Engineer: The target is a cupin domain-containing protein from Halobacteria: MGTNTSSLGNFSRRTVLKAGAAASGAIALSASATADDEDETDVDEPDGFEVTVVAEHAPFPDEVAATFDVTYDDAEDPITVNLEDASTVVLAEAVWEEGARSGWHRHPGMSIVRMLEGEIDHTMEDDCVSRTYEAGDAWIDPGHIHKADSEDGAVASVTFLGIPDGEPATEWVEPVDC

The starting minibinder is: MSKHFKLKFKFFKASNSKDEDLIAFAKAFKELIERSFKEAGGDVEVSIEEDDDKDDDGKFEVTLDFDISNDKKK

Analyst: All structures here are modeled, and every effect on binding is an estimate untested by experiment.

Engineer: What does p.Ala14Arg/p.Asn70Lys do? Binder loop residue Ala14 has a backbone hydrogen bond with target Glu63, while Asn70, on the third strand, touches target Asp137 and Ala138.

Analyst: Predicted affinity rises, making this variant the incumbent. Arg14 keeps the backbone bond and adds salt bridges to target Glu63 and Asp85; Lys70 forms one with target Asp137. Positive charge probably suits these acidic patches, though neither mutation can be credited alone.

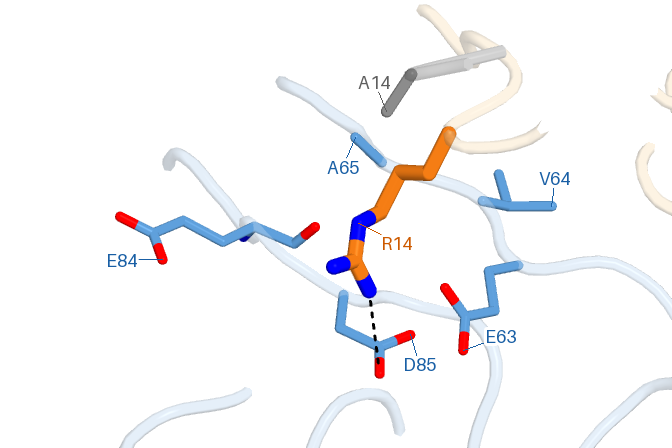
The p.Ala14Arg site, with the old side chain gray, the new one orange, and target residues including Glu63, Glu84 and Asp85 blue. Only one of the repeated predictions is pictured each time, with dashes for its possible hydrogen bonds; the text follows the consensus of the predictions, so the two can differ.

Engineer: And p.Phe5Leu/p.Phe9Trp? On the binder's first strand, Phe5 rests against target Tyr72 and Trp139, and Phe9 against target Phe68 and Met110.

Analyst: A large predicted loss. The binder cannot be placed reliably, so contacts cannot explain it or identify the responsible mutation.

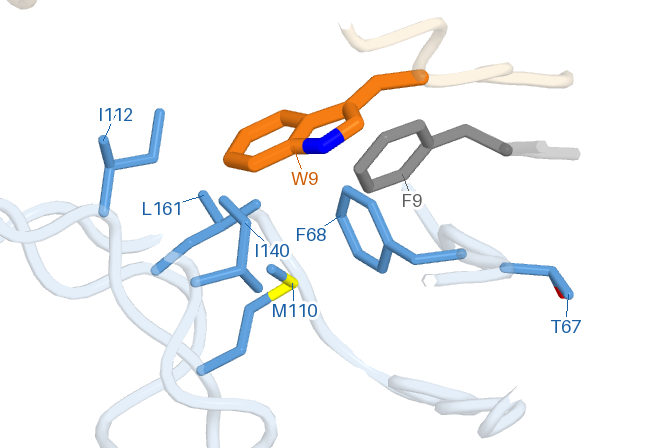
The p.Phe9Trp site near target Phe68, Met110 and Ile112.

Engineer: What about p.Ser17Lys/p.Phe37His? Binder loop residue Ser17 touches target Asp62, and helix residue Phe37 meets target Ala138, Trp139 and Ile140.

Analyst: Predicted affinity falls sharply. Lys17 has no stable contact, and His37 touches target Arg114 and Ala138. A polar ring may suit this hydrophobic patch poorly, but either mutation could contribute.

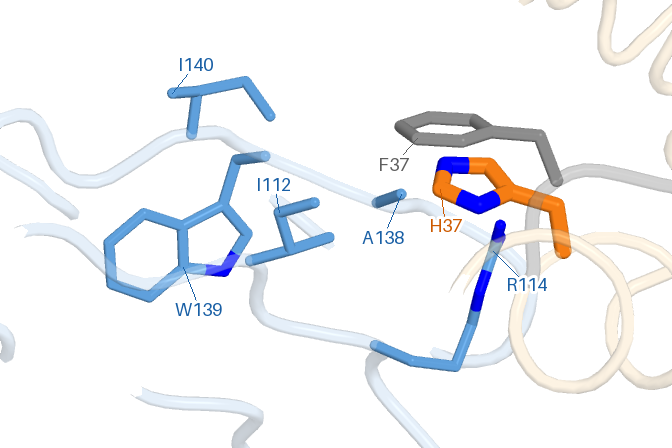
The p.Phe37His site beside target Arg114, Ala138, Trp139 and Ile140.

Engineer: How does p.Phe9Ala fare, removing the ring that touches target Phe68 and Met110?

Analyst: It is expected to help and is kept. Ala9 still touches target Phe68, which binder Phe11 and Phe29 now reach too. The smaller side chain probably lets neighboring rings settle closer.

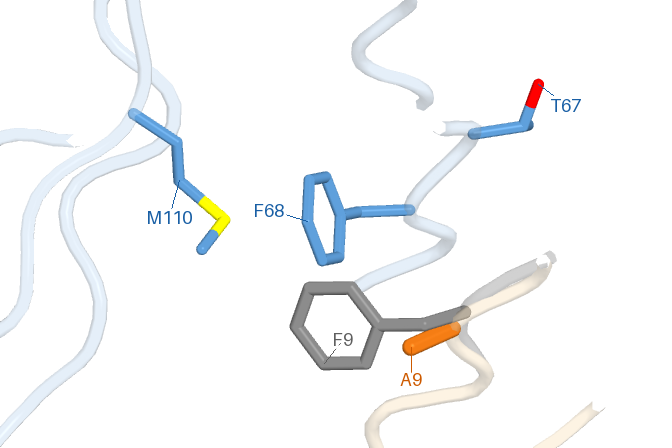
The p.Phe9Ala site with target Thr67, Phe68 and Met110.

Engineer: What of p.Phe37Trp, enlarging the ring against target Ala138, Trp139 and Ile140?

Analyst: The predicted loss is large. The binder shifts, and Trp37 meets target Ile112, Arg114 and Ala138, while binder Phe29 leaves target Phe68. The bigger ring seems not to fit the original seat.

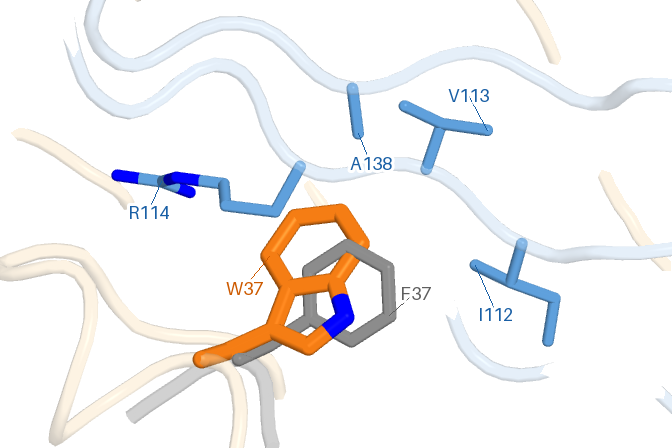
The p.Phe37Trp site near target Ile112, Arg114 and Ala138, with the old binder overlaid on the new pose.

Engineer: And p.Arg14Leu? In the incumbent, this arginine forms a salt bridge with target Glu63 and hydrogen-bonds to the backbone of target Glu84.

Analyst: Predicted affinity is about the same, so Arg14 stays. Leucine only grazes those residues, suggesting that the arginine's polar contacts add little overall.

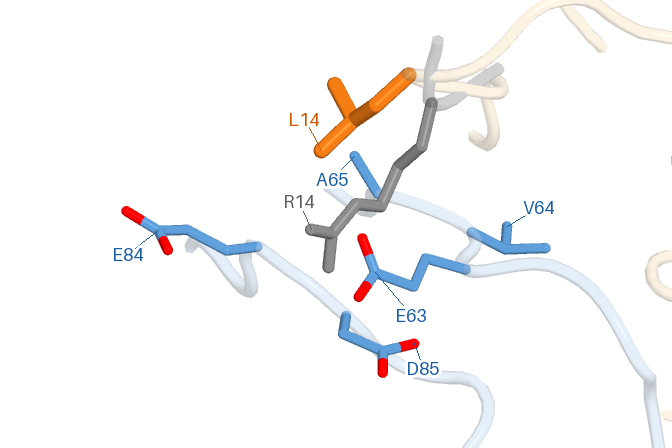
The p.Arg14Leu site beside target Glu63, Ala65 and Glu84.

Engineer: Binder helix residue Glu39 forms a salt bridge with target Arg114. What happens with p.Glu39Val?

Analyst: No clear change is predicted, and Glu39 remains. Valine lies against that arginine instead, so packing may substitute for the charge pair.

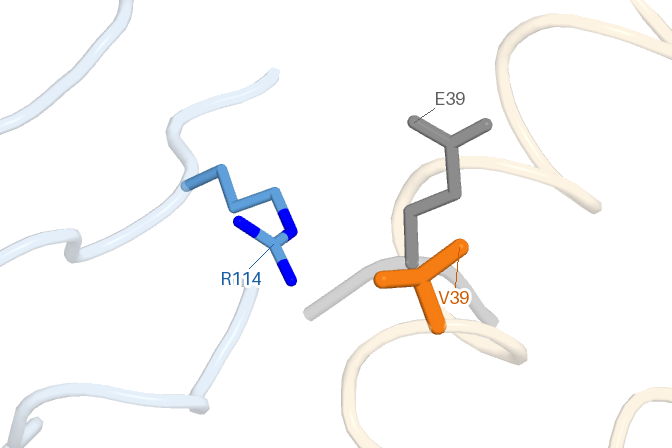
The p.Glu39Val site with target Arg114.

Engineer: How about p.Arg14Lys, again replacing the arginine bonded to target Glu63 and Glu84?

Analyst: Predicted binding holds level, and the incumbent stands. Lysine reproduces both the salt bridge and the hydrogen bond. Since leucine fares similarly, the position appears tolerant.

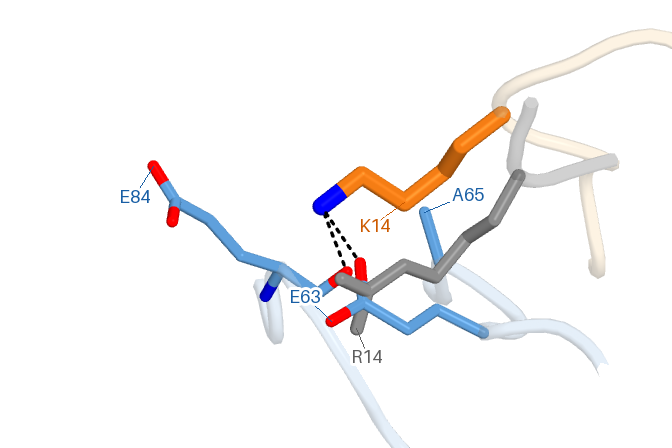
The p.Arg14Lys site near target Glu63, Ala65 and Glu84, with the old binder overlaid on the new pose.

Engineer: What about p.Lys6Met/p.Glu61Val? Binder Lys6 pairs its backbone with target Thr71; Glu61, on the binder's third strand, has no lasting target contact.

Analyst: Together they are expected to hurt badly. Met6 keeps the pairing and Val61 gains no contact, while binder Phe37 loses target Trp139 and Ile140. The effect may be indirect, and its source is unclear.

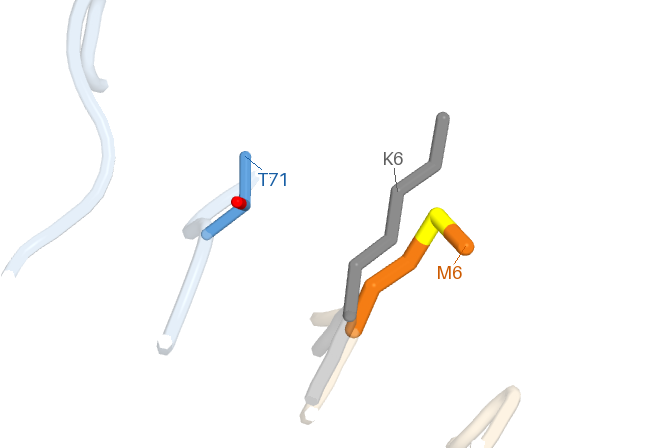
The p.Lys6Met site opposite target Thr71.

Engineer: And p.Lys3Leu? This first-strand lysine touches target Tyr133 and forms a salt bridge with target Asp137.

Analyst: A predicted gain, giving a new incumbent. Leu3 contacts both residues without the bridge, binder Phe5 reaches target Ile140, and binder Lys72 pairs with target Glu134. Nonpolar packing against the tyrosine may be worth more than the charge.

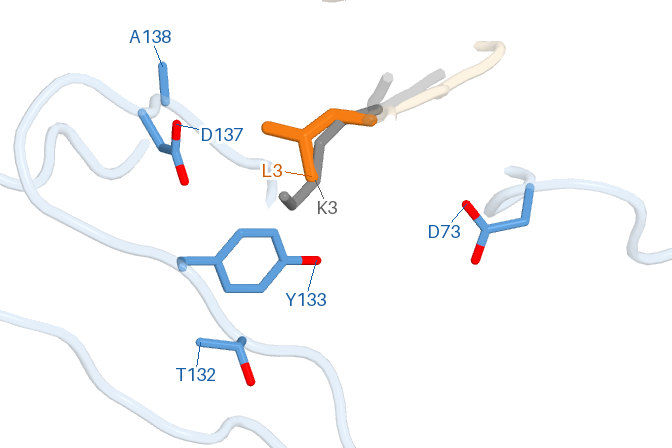
The p.Lys3Leu site beside target Tyr133 and Asp137.

Engineer: What does p.Gly41Ser do, at a loop glycine with no stable target contact?

Analyst: Predicted affinity falls. Serine finds no partner either, and binder Phe5 loses target Ile140. Perhaps the loop needs glycine's backbone freedom, though the contacts do not establish that.

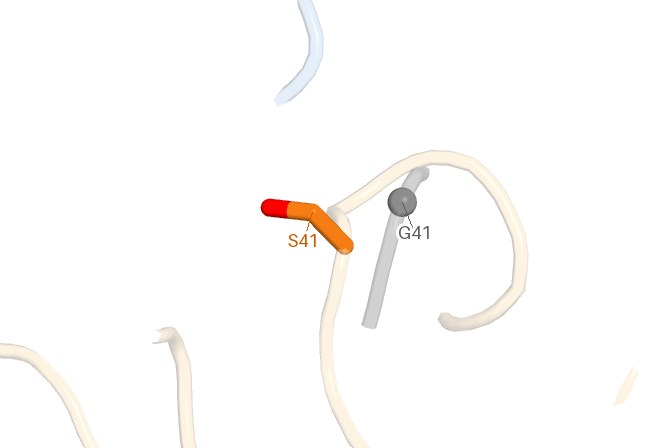
The p.Gly41Ser site, with no target residue near enough to draw.

Engineer: Binder Lys10 pairs its backbone with target Thr67. What follows from p.Lys10Gln?

Analyst: Essentially no predicted change, so lysine stays. Glutamine keeps the pairing, which probably matters more here than side-chain charge.

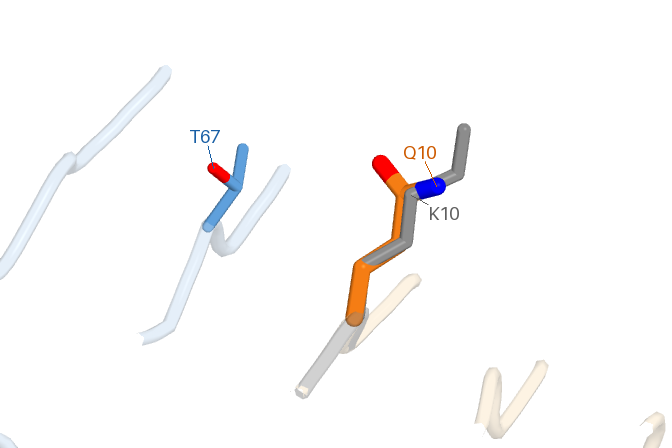
The p.Lys10Gln site opposite target Thr67.

Engineer: And p.Asp21Ala, at a helix position lacking a consistent target partner?

Analyst: It is expected to be neutral and is not adopted. Alanine also lacks a partner, and the contacts lost by binder Arg14 and Ser17 apparently matter little.

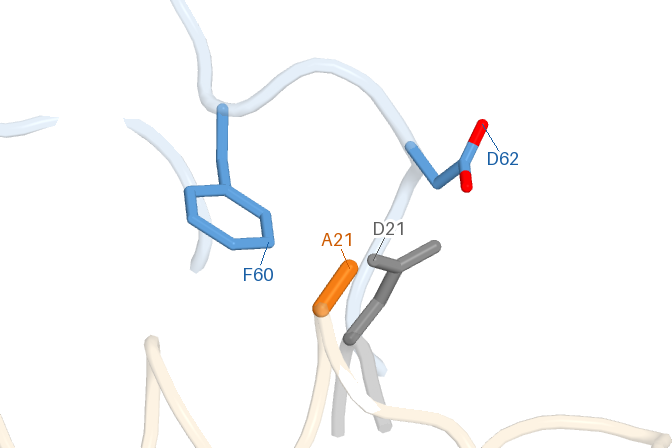
The p.Asp21Ala site near target Phe60 and Asp62.

Engineer: How does p.His4Ile fare? This first-strand histidine shares a backbone hydrogen bond with target Asp73.

Analyst: It brings a predicted loss. The bond survives, but binder Leu3 loses target Asp137. Branched isoleucine may alter how this end of the strand sits.

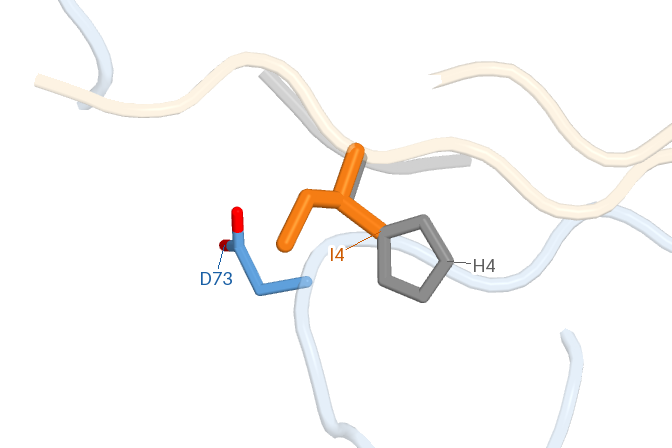
The p.His4Ile site with target Asp73.

Engineer: What about p.Lys6Tyr/p.Phe25Tyr? Lys6 pairs with target Thr71, and helix residue Phe25 nestles among target Phe60, Val64, Ala86 and Ser87.

Analyst: Predicted affinity falls steeply. Tyr6 stays paired and Tyr25 hydrogen-bonds to the backbone of target Ala86, but binder Leu3 leaves target Tyr133 and binder Leu7 leaves target Ile140. That strand rearrangement may outweigh the new bond; neither mutation is isolated.

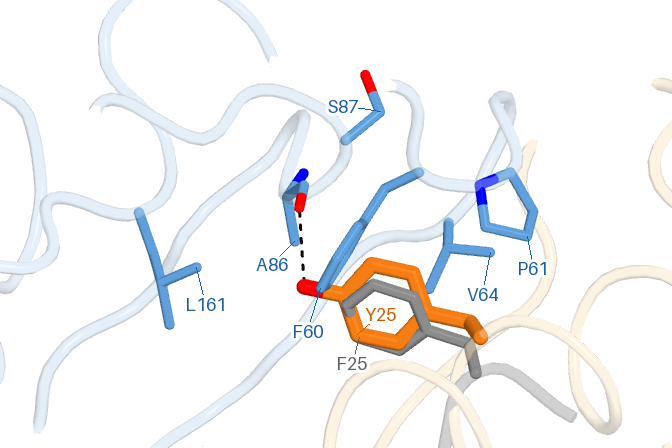
The p.Phe25Tyr site among target Phe60, Val64 and Ala86.

Engineer: Binder Phe37 now touches target Ile112, Ala138, Trp139 and Ile140. What does p.Phe37Ala do?

Analyst: It is expected to hurt greatly. Alanine holds none of those contacts, probably leaving the hydrophobic patch unfilled.

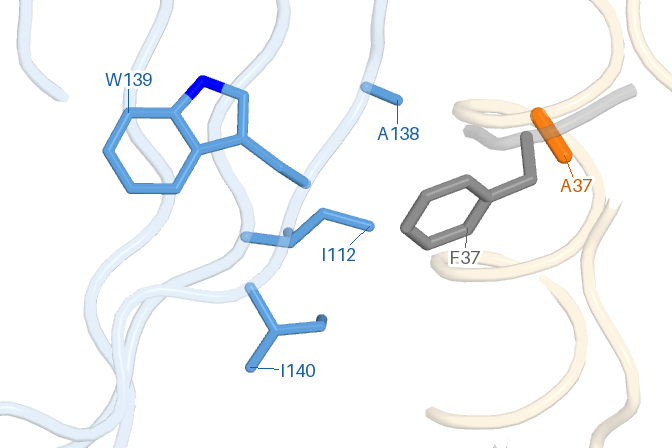
The p.Phe37Ala site with target Ile112, Ala138, Trp139 and Ile140.

Engineer: And p.Phe37Leu, replacing the ring on that same patch?

Analyst: Another large predicted loss. Leucine retains only target Ala138, so hydrophobicity alone seems insufficient. Phenylalanine's size and flat shape probably both matter.

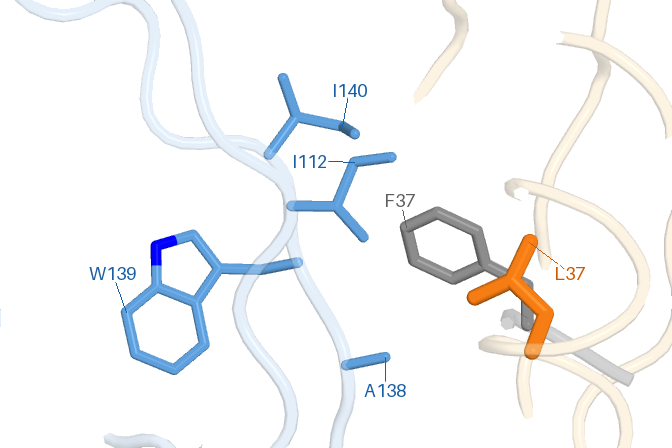
The p.Phe37Leu site facing target Ile112, Ala138, Trp139 and Ile140.

Engineer: Which design comes out best overall?

Analyst: The one carrying p.Lys3Leu/p.Phe9Ala/p.Ala14Arg/p.Asn70Lys, with a confidently modeled interface and a large predicted gain over the start: MSLHFKLKAKFFKRSNSKDEDLIAFAKAFKELIERSFKEAGGDVEVSIEEDDDKDDDGKFEVTLDFDISKDKKK

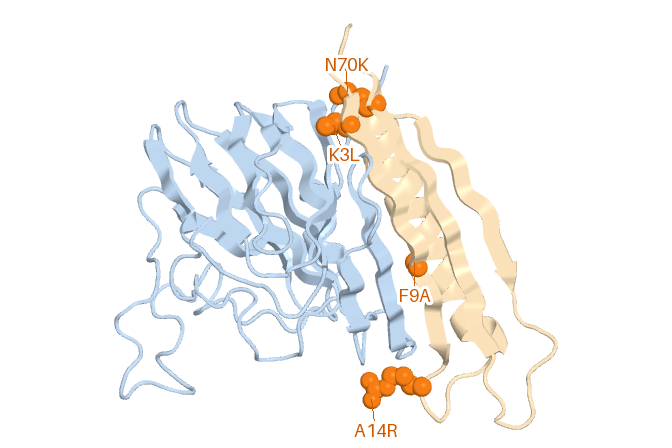
The final complex, with the target pale blue, the binder pale orange and the changed side chains as orange spheres.

Engineer: What does this target want from a binder?

Analyst: The predictions favor a strand whose positions 4, 6, 8, 10 and 12 pair with the target backbone from Asp73 to Ala65. Hydrophobic side chains alternate with them: binder Leu3 against target Tyr133, Phe5 against target Tyr72 and Trp139, and binder Leu7, a small Ala9 and Phe11 around target Phe68.

On the binder's helix, they favor Phe25 by target Phe60 and Val64, Phe29 by target Met110 and Leu161, and especially Phe37 by target Ile112 and Ile140. Binder Lys70 and Lys72 complement the acidic patch at target Asp137 and Glu134, whereas charge at binder positions 10, 14 and 39 appears optional.

They disfavor shrinking or enlarging binder Phe37, isoleucine at 4 and serine at 41. Replacing binder Phe5, Lys6 or Phe25 also warrants caution, although that evidence comes only from paired mutations.